# Reading a nanobody interface with a LOB domain protein

The target, a LOB domain-containing protein from rosids: MTGSGSSSGSGCGSPCGACKFLRRKCVQGCVFAPYFCHEQGVTHFAAIHKVFGASNVSKLLTHLPVSDRAEAAVTISYEAQARLHDPIYGCVSHIFALQQQVQF

The starting nanobody: QVQLAESGGGLVQPGGSLRLSCSASGGFFTFITAGWYRQAPGKQRELVASIGLVNDSDTNYADSVKGRFTISRDNVEKRVYLEMNNLKPEDTAVYYCNAVRRRTSYWGQGTQVTVSS

The two are predicted to dock like this:
């Protein structure tokens, strides 16, 4: 990697996908940076923001042990994308909760 | 491999309290949602309470337990709790821990709660 003069402090040499999406400076210690620097980071974070909200995800990751954060980010990203790409799944998850309360 | 384990069941008098606990073993410690279901003899399994992973204020309760039961989550100890207060004989059932990840439901073996006068 040439490292051609970037002064950004993120681990990926540029703002992570979350900070790109939020249009903010990606500073050292950004809670999202380790998990959203990959090529699809902006797309994954956009889904997470729409379904769960960035502040809720930031709070969760901050309170998790560091060793659990990668898996949590993957799980949250998967669920957000599933709900957006499958509108029936989003509706059905609510319906399943109601159906489980029905007695025969 | 993911395994859920319940504890805290038992025999209690009406008006008493119990606290159920659920732990996950086998590798993955975070789920998108977790909750408690119960099944009384001759009845269908019903939702008691659920809690979201991302927003742990995202809780739902069956009408029959609102105000008496509280679900909570501890991400450091990787446990989900159900605090049951003012227990009634109709709360008698096997209580099952449930957790959901990647559209798959995982279930514990169940813990018996008996409320008898």
């Amino acid at each position: 990697m040439t490292g051609s003069g970037s002064s950004s402090g993120s681990g990926c040499g540029s703002p992570c996908g979350a900070c790109k999406f939020l249009r903010r400076k990606c500073v050292q210690g950004c809670v999202f940076a380790p998990y959203f620097c990959h090529e699809q980071g902006v797309t994954h974070f956009a889904a997470i923001h729409k379904v769960f909200g960035a502040s809720n995800v930031s709070k969760l990751l901050t309170h998790l042990p560091v060793s659990d954060r990668a898996e949590a980010a993957v799980t949250i990203s998967y669920e957000a994308q599933a709900r957006l790409h499958d509108p029936i799944y989003g509706c059905v998850s609510h319906i399943f909760a109601l159906q489980q309360q029905v007695q025969f | 491999q993911v395994q859920l384990a319940e504890s805290g069941g038992g025999l209690v008098q009406p008006g008493g309290s119990l606290r159920l606990s659920c732990s996950a073993s086998g590798g993955f410690f975070t789920f998108i949602t977790a909750g408690w279901y119960r099944q009384a003899p001759g009845k269908q399994r019903e939702l008691v309470a659920s809690i979201g992973l991302v927003n742990d204020s995202d809780t739902n309760y069956a009408d029959s337990v609102k105000g008496r039961f509280t679900i909570s989550r501890d991400n450091v100890e990787k446990r989900v709790y159900l605090e049951m207060n003012n227990l009634k004989p109709e709360d008698t059932a096997v209580y099952y821990c449930n957790a959901v990840r990647r559209r798959t439901s995982y279930w514990g073996q169940g813990t018996q709660v008996t409320v008898s006068s």

The site is mostly helical. It combines a hydrophobic patch (target Phe52, Val57, Leu60, Ile76) with acidic residues (Asp68, Glu71) and exposed tyrosines (Tyr78, Tyr89). Numbering is sequential along each chain, without an antibody scheme.

All structures and binding outcomes here are computed, not measured. Each variant is compared with its parent, the best design so far.

## Variant 1

What would you expect from F28N/T30A/L53M/N55L?

Expect much weaker predicted binding. In the parent, these positions touch target Glu71, Ala72, Leu60 and Asn56, respectively. The variant has no reliable pose, and no single change can be blamed.

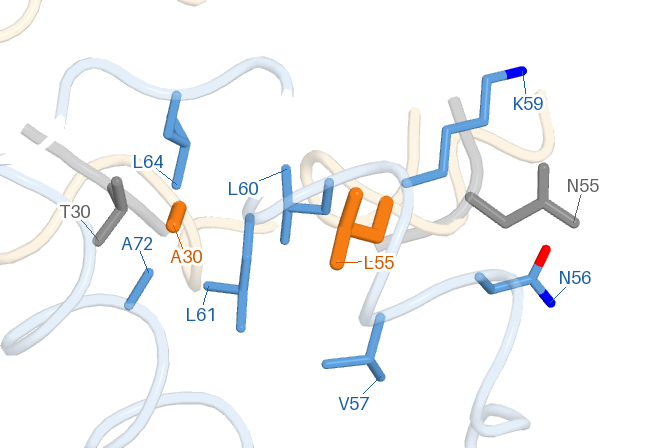
N55L and T30A are laid onto the parent's pose near target Asn56 and Ala72, with old side chains gray, new ones orange and target residues blue. Dashes in these pictures mark polar contacts in a single prediction; the discussion ignores those that don't recur across predictions.

## Variant 2

With G27P/F29D/N55H/R102N, would the binder hold on more firmly?

No, far less firmly, the model predicts, and it cannot place the binder convincingly. The changes replace side chains that touch target Asn56 and Tyr78. Binder Asp29 might also repel target Asp68 and Glu71, but the effects are inseparable.

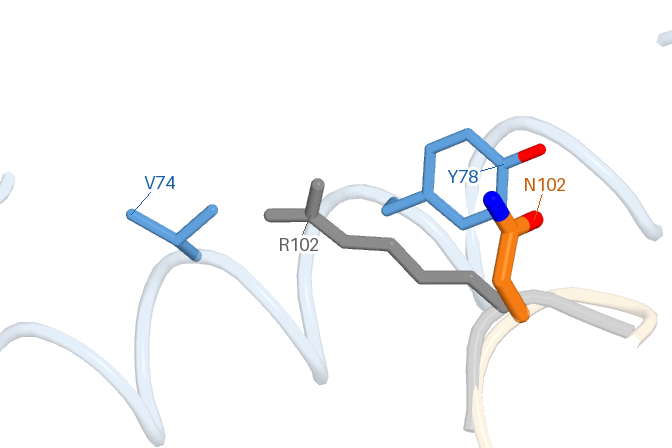
R102N is laid onto the parent's pose beside target Val74 and Tyr78.

## Variant 3

Estimate whether T30Q improves, impairs or maintains binding.

It likely impairs predicted binding. In CDR1, Thr30 rests against target Ala72, whereas the longer glutamine reaches target Leu64. The pose shifts and, despite gains elsewhere, binder Arg103 loses target Asp86 and Tyr89. A compact side chain may fit better.

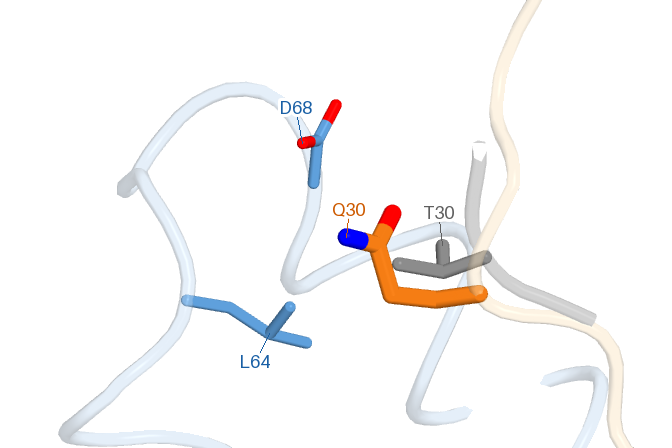
T30Q is shown near target Leu64 and Asp68, with the parent laid onto the new pose.

## Variant 4

Is L53K expected to keep, gain or lose binding?

It is expected to lose a great deal. Leu53 in CDR2 lies against target Leu60, and with lysine no dependable pose emerges. Burying a charge against this hydrophobic surface is probably costly.

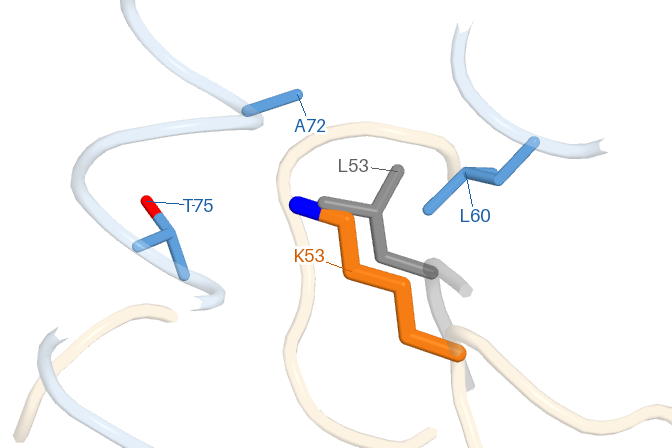
L53K is shown with target Leu60, Ala72 and Thr75.

## Variant 5

What should happen with F28I?

Expect stronger predicted binding, making this the new parent. Phe28 in CDR1 leans on target Glu71, while isoleucine only grazes Asp68 and Glu71. Binder Arg103 gains target Tyr78, and binder Asn75 loses target Leu64. These contacts do not clearly explain the improvement.

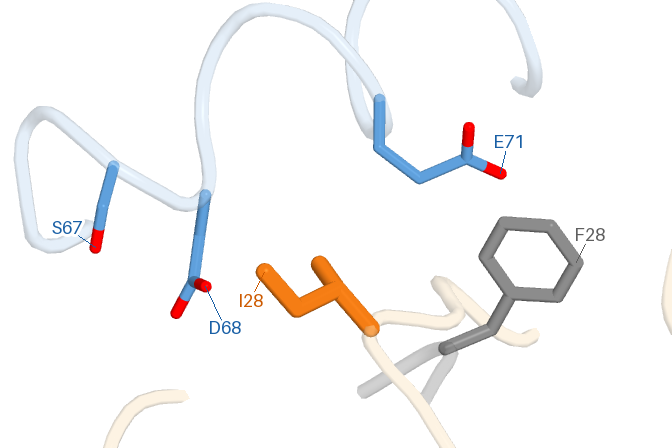
F28I is shown beside target Ser67, Asp68 and Glu71.

## Variant 6

Would T33A give the binder a firmer grip?

No, the predicted grip is much weaker. Thr33 in CDR1 has no lasting target contact, whereas alanine meets target Val92 and Phe96 in a shifted pose. Binder Val76 loses target Pro65. Threonine may support the loop's shape, since the new contacts bring no net benefit.

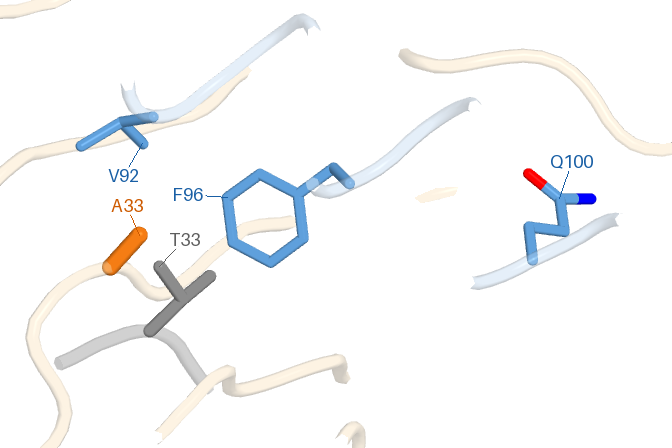
T33A is shown with target Val92, Phe96 and Gln100.

## Variant 7

Does F29W/I32L/V54I/R102G improve, impair or maintain binding?

It severely impairs predicted binding, leaving no credible pose. In the parent, binder Ile32 and Val54 share target Phe52 and Ile76, while binder Arg102 engages target Glu71 and Tyr78. Both regions change together, so the cause is unresolved.

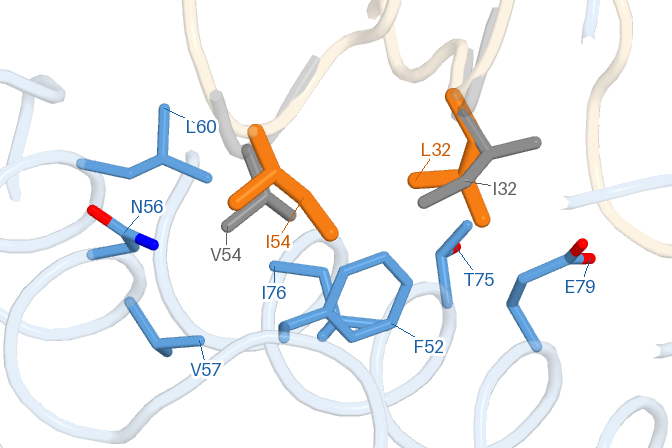
V54I and I32L are laid onto the parent's pose around target Phe52, Val57 and Ile76.

## Variant 8

Should I32H/V54Q/D58Y/R103F keep, gain or lose binding?

A large loss is predicted, with no trustworthy pose. Binder positions 32 and 54 turn polar where they face the hydrophobic patch, and Phe103 cannot reproduce arginine's salt bridge to target Asp86. Any of these could contribute.

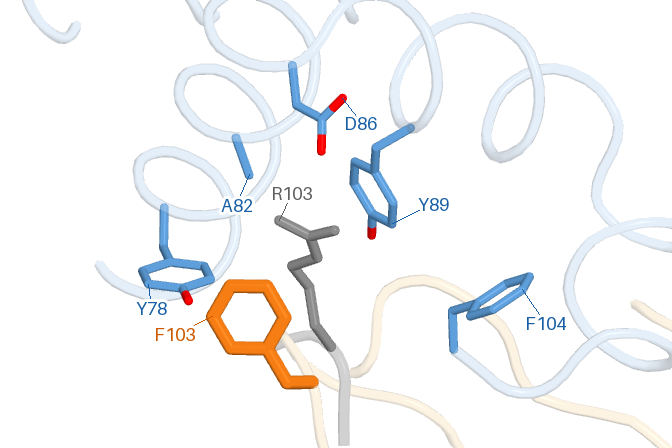
R103F is laid onto the parent's pose near target Tyr78, Asp86 and Tyr89.

## Variant 9

What would you expect from R102G alone?

Expect far weaker computed binding and no settled pose. Arg102 in CDR3 forms a salt bridge with target Glu71 and lies against Tyr78. Glycine offers no side chain for either contact and may loosen the loop. This change alone could account for variant 7's result.

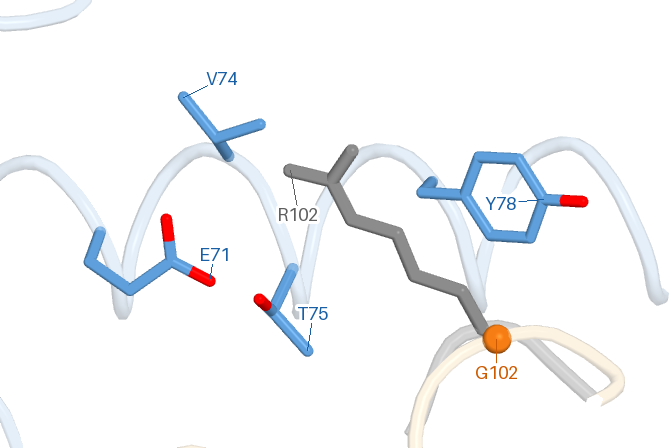
R102G is laid onto the parent's pose beside target Glu71, Val74 and Tyr78.

## Variant 10

With G52I, would the nanobody bind more tightly?

No, much less tightly in the model. Gly52 in CDR2 makes no regular target contact. Isoleucine reaches target Phe52, but in a different pose, suggesting that the parent's arrangement has no room for it.

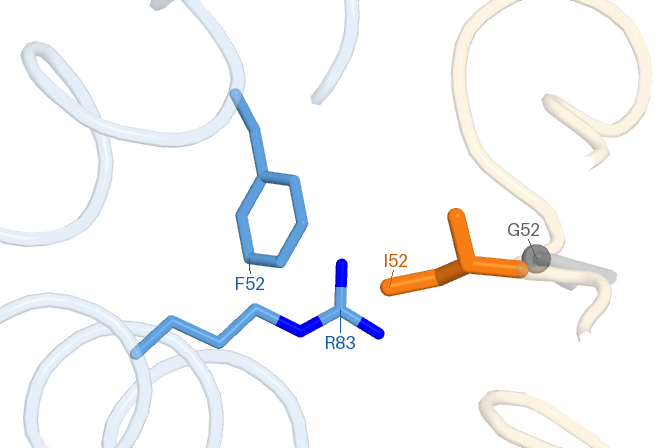
G52I is shown near target Phe52 and Arg83, with the parent laid onto the new pose.

## Variant 11

Estimate the effect of R101I on binding.

It sharply impairs predicted binding. Arg101 in CDR3 pairs with target Glu71, while isoleucine finds no stable partner. The pose shifts, separating binder Ile32 from target Phe52 and binder Leu53 from target Leu60. The salt bridge probably helps anchor the whole interface.

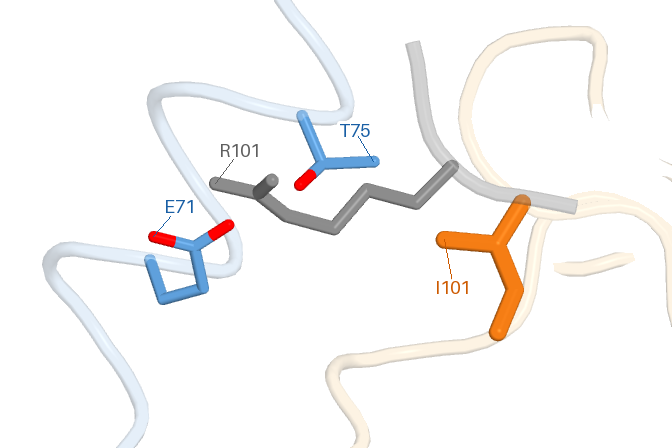
R101I is shown beside target Glu71 and Thr75.

## Variant 12

Is T30S likely to keep, gain or lose binding?

It is predicted to lose heavily. Binder Thr30 hydrogen-bonds to the backbone of target Ala72 and nestles against Ala72 and Thr75, whereas serine contacts only Glu71. Binder Arg103 also loses its bridge to target Asp86. Serine keeps the hydroxyl, so threonine's methyl branch appears to matter.

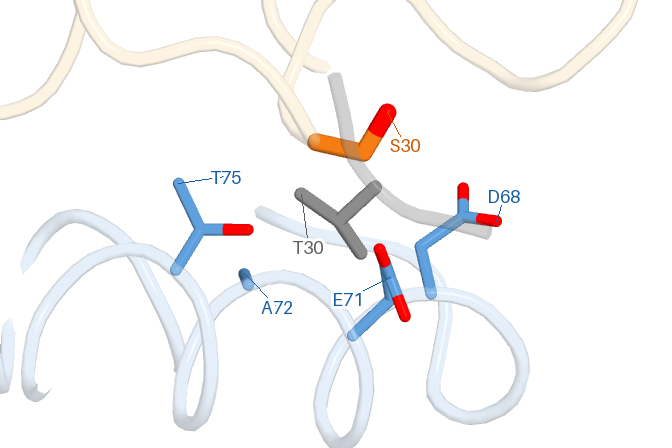
T30S is shown among target Asp68, Glu71, Ala72 and Thr75.

## Variant 13

What should follow from F29S/T30I/A34M/R102F?

Expect stronger predicted binding, and this variant becomes the parent. In a shifted pose, binder Ser29 and Ile30 both make backbone hydrogen bonds to target Glu71, which Phe29 only brushed. Ile30 gives up threonine's hydrogen bond to target Ala72 but packs against Asp68, Glu71 and Ala72.

Binder Phe102 trades arginine's salt bridge for contact with target Val74 and keeps Tyr78, suggesting that bulk can serve here without charge. Binder Arg101 gains a hydrogen bond to target Thr75, while Met34, like the alanine it replaces, has no persistent contact. The credit belongs to the combination.

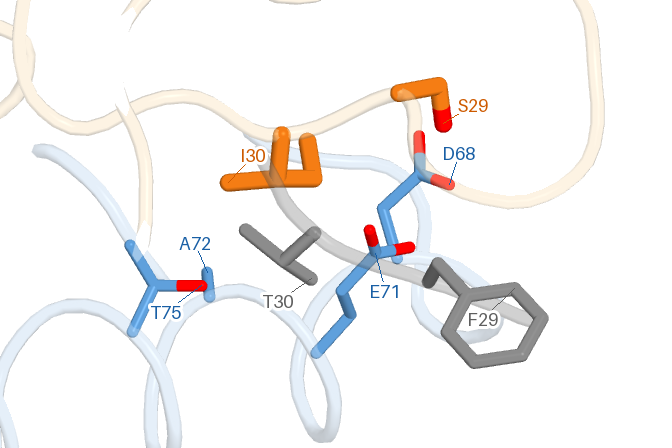
T30I and F29S are shown with target Asp68, Glu71, Ala72 and Thr75.

## Variant 14

Would I30V make the binder hold more firmly?

No, about as firmly as before in the model, so the parent stays. Binder Val30 keeps the backbone hydrogen bond to target Glu71 and the contact with Ala72, exchanging Asp68 for Thr75. Like threonine and isoleucine, valine branches near the backbone, a shape that seems to suit this spot.

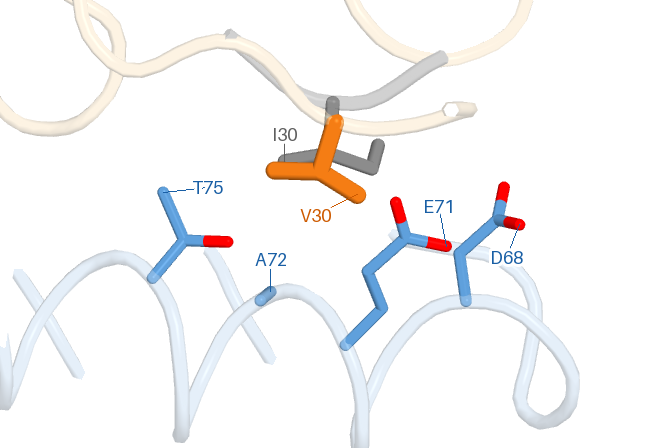
I30V is shown among target Asp68, Glu71, Ala72 and Thr75.

## Variant 15

Does I28F improve, impair or maintain binding?

It roughly maintains predicted binding, and the parent keeps isoleucine. Either side chain only skims target Glu71. The advantage of binder Ile28 in variant 5 therefore seems to depend on its surroundings.

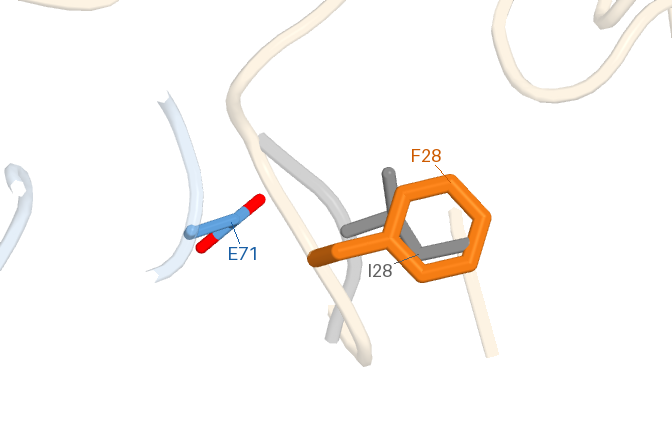
I28F is shown next to target Glu71.

## Variant 16

Is L53Y expected to keep, gain or lose binding?

It is expected to lose some, though less drastically than L53K. Binder Tyr53 retains leucine's contacts with target Leu60 and Ile76 and adds Ala72, but binder Arg101 loses its packing against target Thr75. The larger, more polar ring may fit this patch less well.

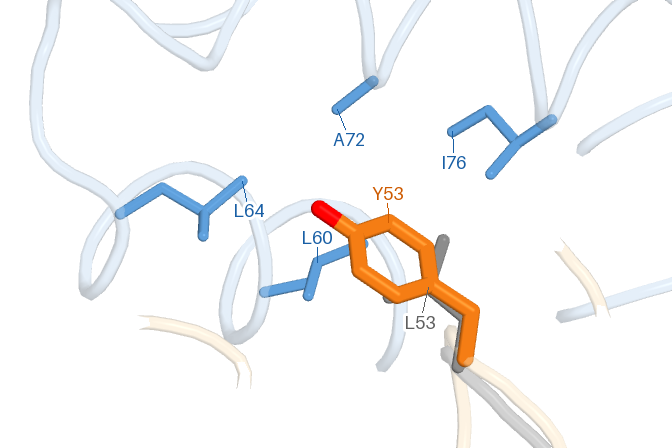
L53Y is shown with target Leu60, Leu64, Ala72 and Ile76.

## Variant 17

What would you expect from I32M/F102S/R103E/S105R?

Expect much weaker predicted binding. As the pose shifts, binder Met32 loses target Thr75 and Ile76, and binder Ser102 loses target Val74. Binder Glu103 gives up target Tyr89 and scarcely reaches Tyr78, while binder Arg105 finds no partner. The damage cannot be assigned to one change.

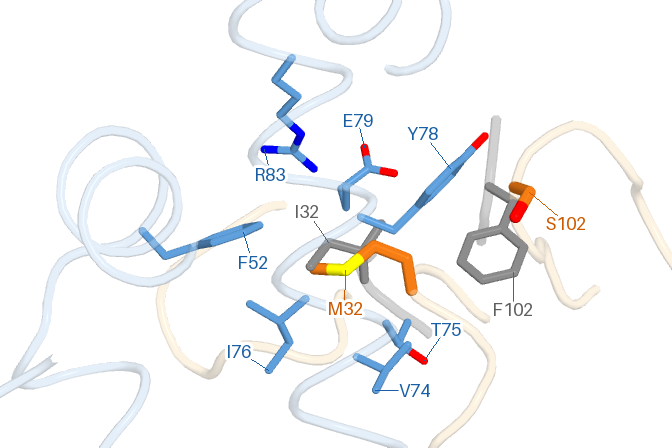
I32M and F102S are shown near target Phe52, Val74, Ile76 and Tyr78.

## Variant 18

With S29H, would the binder hold the target more firmly?

No, the predicted hold is about the same, and the parent stays. Binder Ser29's backbone hydrogen bond to target Glu71 disappears, and histidine makes no consistent contact. That bond appears dispensable.

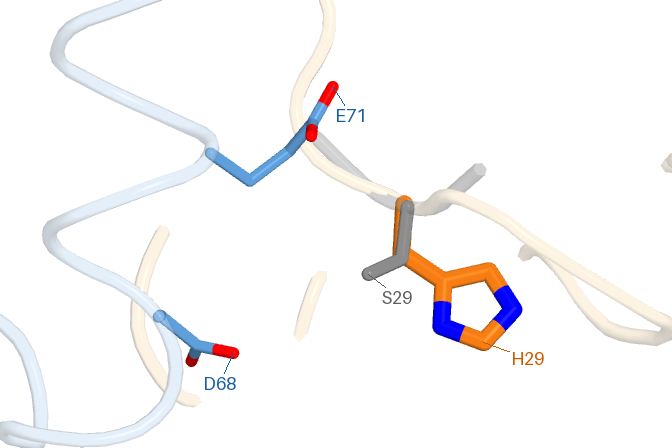
S29H is shown beside target Asp68 and Glu71.

## The best design

Variant 13 is the best overall, carrying F28I/F29S/T30I/A34M/R102F. It is predicted to bind far better than the starting nanobody, with moderate confidence in the modelled interface.

Its sequence: QVQLAESGGGLVQPGGSLRLSCSASGGISIFITMGWYRQAPGKQRELVASIGLVNDSDTNYADSVKGRFTISRDNVEKRVYLEMNNLKPEDTAVYYCNAVRFRTSYWGQGTQVTVSS

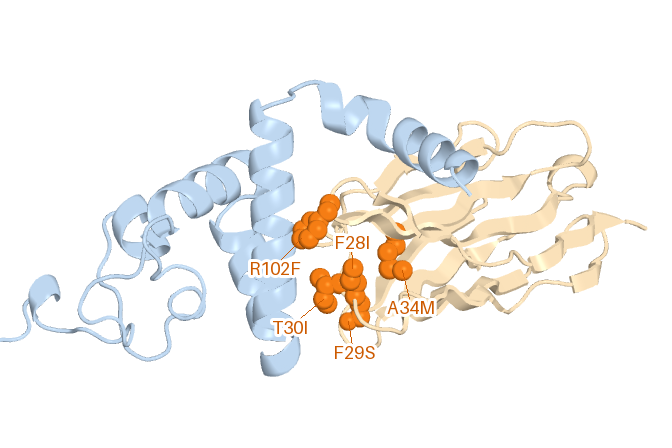
The final complex shows the target in pale blue and the binder in pale orange, with side chains that differ from the start as orange spheres.

## What this target wants

The predictions favor aliphatic side chains over the target's Phe52, Val57, Leu60 and Ile76, supplied by binder Ile32, Leu53 and Val54. Of these, only position 53 is tested alone. Binder position 30 favors a compact, branched side chain against target Ala72.

In CDR3, the predictions favor Arg101 pairing with target Glu71 and a large side chain at 102, arginine or phenylalanine, against target Tyr78. Binder Arg103 adds contact with target Tyr78 and Tyr89. The framework also participates, although these contacts go untested: binder Lys78 pairs with target Asp68, and binder Tyr37 and Trp107 meet target Leu98.

Binder positions 28 and 29 show some tolerance in the best design. The predictions argue against lysine or tyrosine at 53, serine or glutamine at 30, isoleucine at 101 and glycine at 102. They also favor keeping binder Thr33 and Gly52, whose replacements make new contacts but move the binder and weaken computed binding.